# A minibinder for a Bacillaceae MarR family transcriptional regulator

Target sequence: MAKSEGYMDRIQTALHTAFQQLQPLMAESMQRQSITPSQFFVLMYLSKKGSSKVSKLAEHLDVKPSAVTLMMDRLEQHGFVVREHDKKDRRVVNIRLTDEGEEKLRHALQERRDIVRRYLSFLNEEELGALADMSEKIIQAASTTEEQRREQNGYAGEG

Starting binder: DKFTKKQIYLLSFFILFFIIQIGGKNLPPEDKEAIDKVVETIDKLEEKDDVDFDDIAELFKPLQKIGLSPKLKNFLFFEFFFILDQ

A model of the two together, with the target as the first chain:
């Protein structure tokens, strides 16, 4: 068995173990913050897009508009979103993120960052630098290989 | 706002890694359809020059349909949104 195959097995085992160790920490954090994945999607979507119609959110979540309306009621009750009439068509209601909603989103993402930073704190500065470099090397190689595959296939053979 | 190629490749790597870790070949048949849609959508996103959040919604939908426990869904999407915030 090649030496590199032994290292690849060790890496896969380590990644699986890290996945198992981080999973409960991440899940408990999100549960403690009292925000569902769909609510998180809405907050992030509104943060990036500025506003959205209920029908658009329902489409993206693949749920009935009535389910989005109930979700917006809860988010508005917490102060995270507001409803505004569209300037072009007053019958249309746009949903916008409030400053409190932006802060909630930022705080949630900061908590995720802190969980991983605590997990990585067992590594010294040299080890962190090496890990960052190796991780970036893998990402760059995967990106280059995918681009070469697409160029060689001419995209015409892909469906 | 647009997402970088780096964000899309990292997200794709994480999602595929996540699926492998939850025992991808042991998943129920109904989850296989959702997983196939996830893989198809990832391929489309990697090919697109400008990926925005409307495009990301097409990935979010099938991921939600995978029959995951609440704890696994929270973990998956917490990281999903973190990657998109980078």

All structures and effects on binding described here came from computation, not from experiment.

## The binder's helices and their partners

The first mutant, L10W, E47F, L84I and D85A, was predicted to be strongly deleterious. W10 reached target I139, I84 settled against target M44, A85 kept target L109, and F47 still only grazed target R150. Binder F3 lost target K48, but these contacts hardly explained so large a decline.

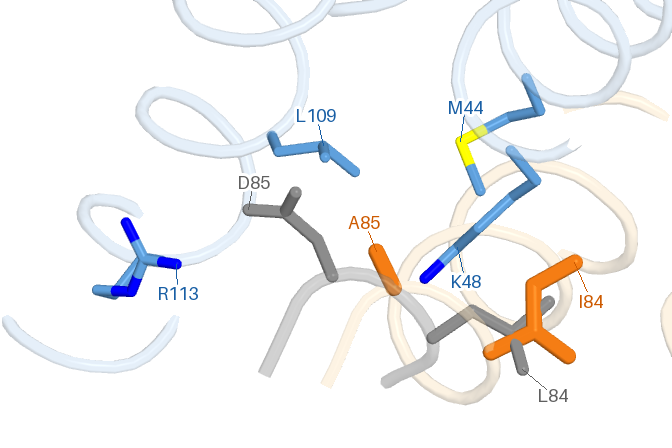
D85A and L84I near target M44, K48, L109 and R113, with old side chains gray, new ones orange and target residues blue. Here and below, any dashes link polar atoms that lie close in one sampled model; only those that persist from model to model count as bonds in the text.

With the starting design still the template, A57V, F60V, K71I and E79I were also predicted to be strongly deleterious, leaving no reliable complex. Binder A57 had rested against target F41 and H60, and binder F60 against target P37, F41 and L61. Valine is bulkier than alanine, smaller than phenylalanine and less suited to helices than either, so it may have fitted neither site. E79I also removed a salt bridge to target R112.

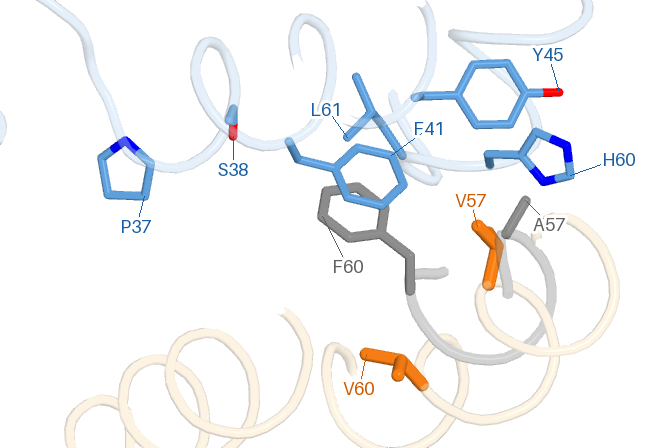
F60V and A57V beside target P37, F41, H60 and L61.

The pair K71E and E79N was predicted to be beneficial. E71 lay against target A27 as the lysine had, N79 replaced the salt bridge to target R112 with a hydrogen bond, and binder F75 gained target L22. A neutral polar partner apparently sufficed for the arginine, although neither replacement was tested alone. This mutant became the template.

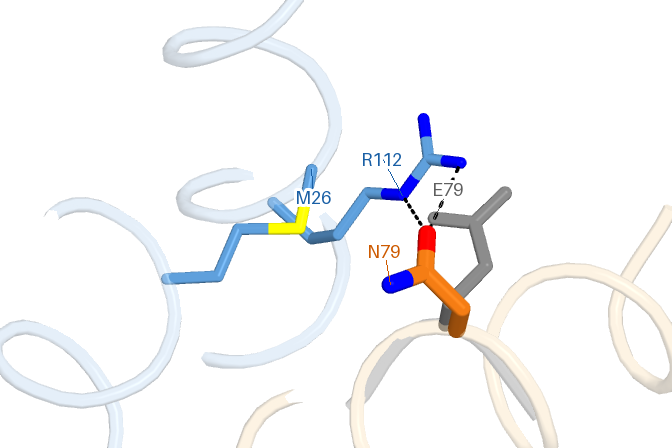
E79N with target M26 and R112.

For L10I, F17L, F53L and D85A, the prediction was strongly deleterious, and the binder could not be placed reliably. Binder L10 had been peripheral, F17 had touched target L15 and F19, and D85 target M44 and L109. Binder F53 had spanned target F41, M44, Y45 and K48, a surface that leucine may have been too small to cover.

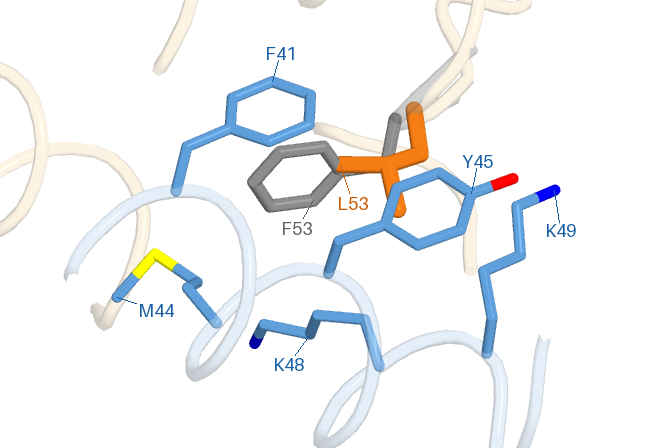
F53L overlaid on the template's pose, with target F41, M44, Y45 and K48.

## Helix 1 and the outskirts of helix 4

D1E, Y9T, F18N and L84W together were predicted to be strongly deleterious. Binder Y9 had lain along target S143, E146 and E147 and hydrogen-bonded to target R150, whereas the short T9 made only a hydrogen bond to target S143. N18 scarcely reached target F19, and binder positions 1 and 52 lost their salt bridges to target K49. These losses plausibly outweighed W84's new packing against target M44.

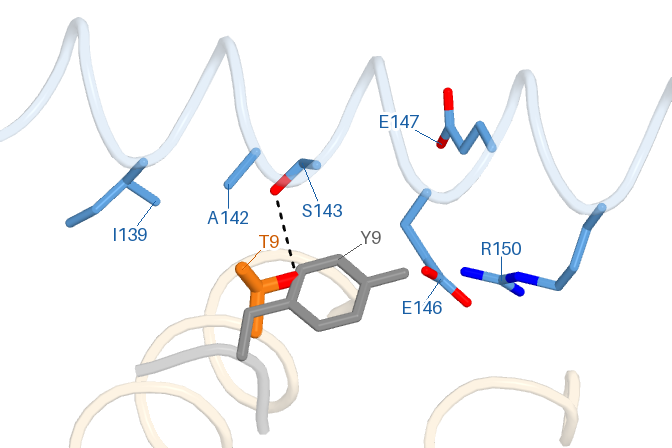
Y9T near target S143, E146, E147 and R150.

A neutral effect was predicted for Y9R, L72Q, N74Y and F82Y. R9 gave up most of the tyrosine's contacts and Q72 drew away from target Q23, while Y82 kept target L109, R112 and R113. Y74 extended beyond target A27 and M30 to Q31 and P37. Gains may have offset losses, or Y9 may have been dispensable. The template was retained.

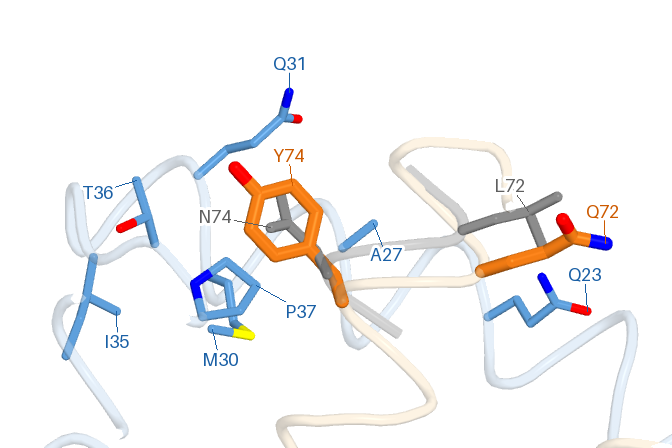
N74Y and L72Q with target Q23, A27, M30, Q31 and P37.

The mutant carrying F3N, F17I, Q21D and N74W was predicted to be strongly deleterious. W74 added target I35, T36 and P37, but N3 made no lasting contact, I17 lost target L15, and D21 lost the glutamine's hydrogen bond to target H16. Binder F18 and F53 also parted from target F19 and F41, respectively. The bulky tryptophan may have gained its contacts at the expense of the fit elsewhere.

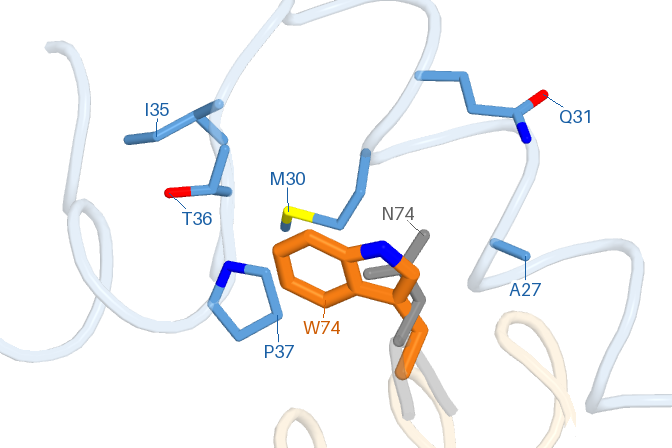
N74W beside target A27, M30, I35, T36 and P37.

## Around target F41 and its neighbors

E47H with A57R was predicted to be strongly deleterious and gave no dependable binding pose. Binder E47 had lain against target R150. At position 57, a long, charged arginine probably could not fit where a methyl group had met target F41 and H60, consistent with the earlier valine mutant.

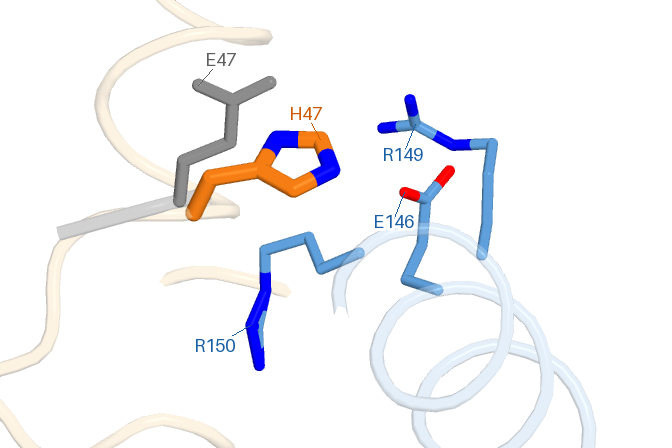
E47H overlaid on the template's pose, near target E146, R149 and R150.

Combining N74S, F77A, F81G and F82Y likewise gave a strongly deleterious prediction, with no credible complex. Binder N74 had touched target A27 and M30, F77 had covered target P37, and F81 had packed against target F40, F41 and M44. Removing two rings probably emptied this hydrophobic surface, and glycine could have loosened the helix. F82Y had already appeared in a neutral mutant, making it a less likely cause.

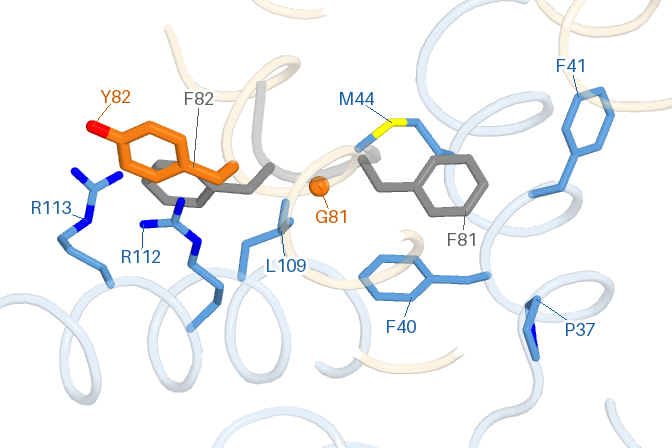
F82Y and F81G overlaid on the template's pose, with target F40, F41, M44, L109, R112 and R113.

F53V and K65S were predicted to be deleterious, though less severely. V53 touched target Y45, K48 and K49 but no longer reached F41 or M44. S65 lost only a marginal contact with target D62, so the missing ring was the likelier explanation.

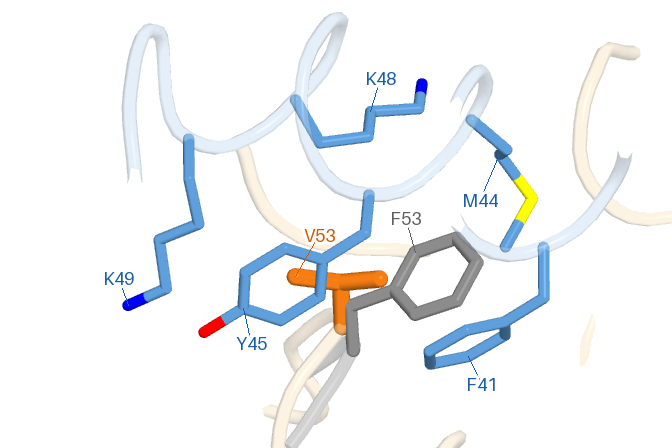
F53V with target F41, M44, Y45, K48 and K49.

The replacements D54N, F60V, Q64R and Q86M were predicted to be strongly deleterious, and the pose became uncertain. Binder D54 had hydrogen-bonded to target Y45 and H60 and formed a salt bridge with target K49, which uncharged asparagine cannot do. Binder Q64 had hydrogen-bonded to target S38, while Q86 had only brushed target R113. Once again, F60's ring was among the losses.

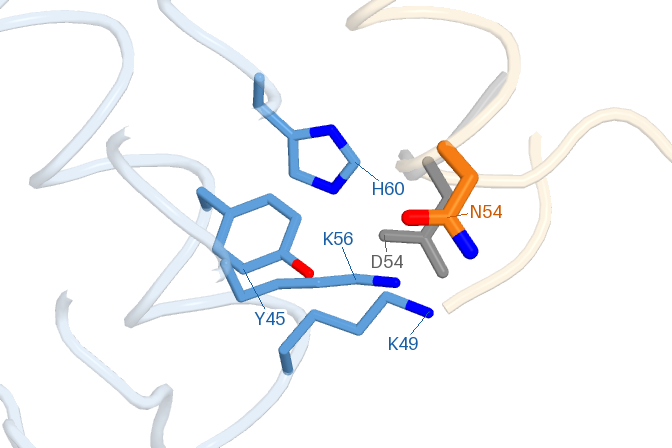
D54N overlaid on the template's pose, with target Y45, K49 and H60.

## Charged contacts and aromatic packing

A strongly deleterious effect was predicted for F18W, E71K, N79R and F82Y, which yielded no trustworthy pose. W18 enlarged a ring that had packed against target F19, and K71 restored the starting lysine. R79 put a positive charge where asparagine had hydrogen-bonded to target R112. Repulsion was a reasonable inference, since glutamate and asparagine had both paired with that arginine.

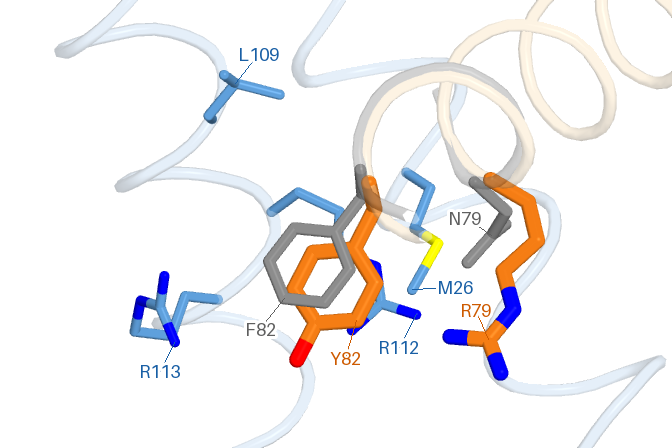
N79R and F82Y overlaid on the template's pose, with target M26, L109, R112 and R113.

D1N plus F60Q was predicted to be strongly deleterious, again without a convincing complex. N1 could not keep the salt bridge to target K49, and Q60 offered a polar amide to target P37, F41 and L61. An earlier mutant had lost that salt bridge yet kept a pose, whereas every mutant lacking F60 had lost its pose, which pointed toward the ring.

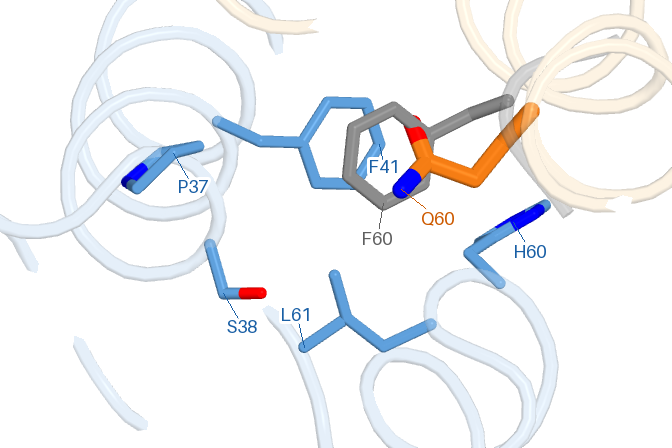
F60Q beside target P37, F41 and L61.

For D1E, Y9F, D54S and F78N, the predicted effect was strongly deleterious, and the binder's position was unresolved. F9 lacked a hydroxyl for target R150, and S54 a charge for target K49. Binder F78 had nestled among target M26, S29, M30, F40, A108, E111 and R112, a largely nonpolar pocket that asparagine probably filled poorly.

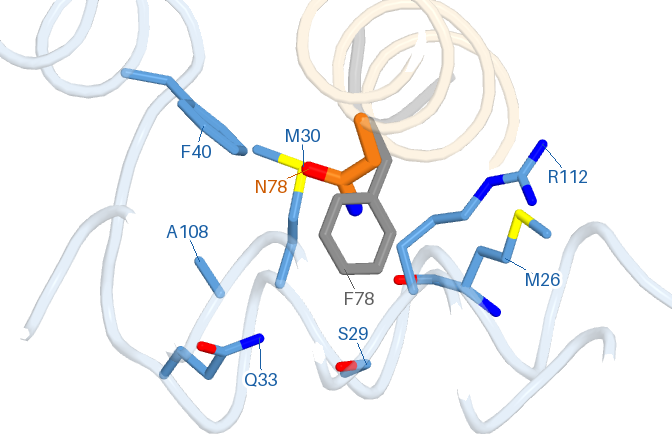
F78N overlaid on the template's pose, among target M26, M30, F40, A108 and R112.

## The surfaces at target F19, S29 and R150

F17L, Q21Y, F78Y and F82Y were predicted to be beneficial. Y78 kept nearly all the phenylalanine's packing and added hydrogen bonds to target S29 and Q33 and to the backbone of target A108 and R112. Y21 traded the hydrogen bond to target H16 for one to Q23 and packed against target H16, F19 and Q20. L17 retained target F19, where binder F14 took over from F18, and Y82's partners were unchanged. Tyrosine's combination of ring and hydroxyl plausibly suited the mixed surfaces facing positions 21 and 78, though neither was isolated. All four replacements entered the template.

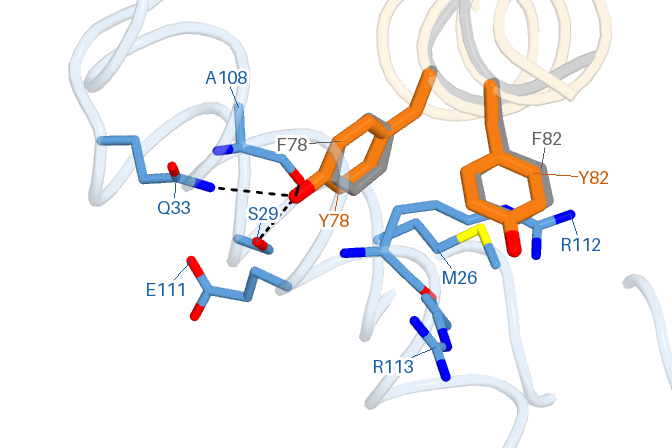
F78Y and F82Y with target S29, Q33, A108, R112 and R113.

E47K and Q64M proved neutral in the prediction. K47 lay against target R150 despite their like charges, M64 gave up the hydrogen bond to target S38, and binder K61 lost its hydrogen bond to the backbone of target E59. These polar contacts seemed to matter little, and the template was kept.

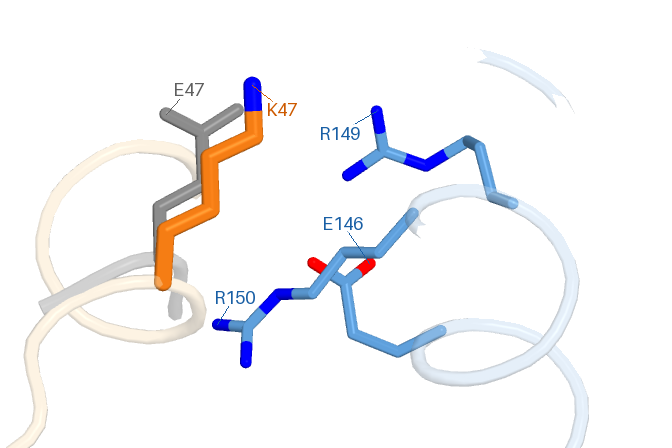
E47K near target E146, R149 and R150.

## The whole interface

The best design carried F17L, Q21Y, K71E, F78Y, E79N and F82Y. It had a confidently modelled interface, and together these replacements were predicted to be strongly beneficial relative to the start.

Final binder: DKFTKKQIYLLSFFILLFIIYIGGKNLPPEDKEAIDKVVETIDKLEEKDDVDFDDIAELFKPLQKIGLSPELKNFLFYNFFYILDQ

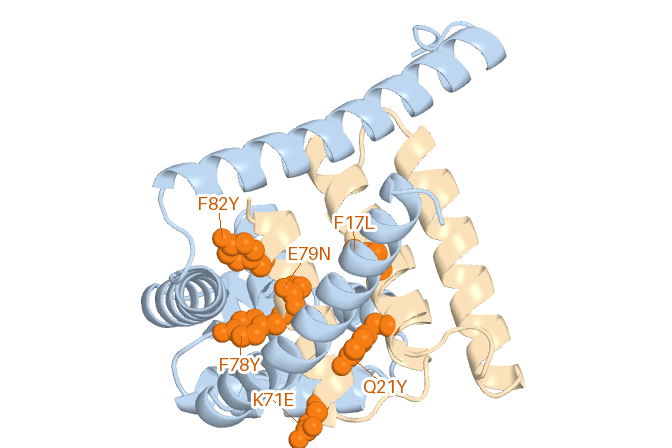
The final complex, with the target pale blue, the binder pale orange and side chains differing from the start as orange spheres.

The predictions favored binder phenylalanines at 53, 60, 77 and 81, covering target P37, F40, F41 and M44, with a small alanine at 57. Binder F75 held the patch around target F19 and M26. Tyrosines at 21 and 78 supplied both packing and hydrogen bonds, aspartate at 54 matched target Y45, K49 and H60, and asparagine at 79 suited target R112. Positions 47, 64 and 82 tolerated some variation.

The predictions disfavored shrinking the central rings, making them small and polar, enlarging position 57 or facing target R112 with a positive charge. Because every mutant combined replacements, these preferences remained inferences about individual positions.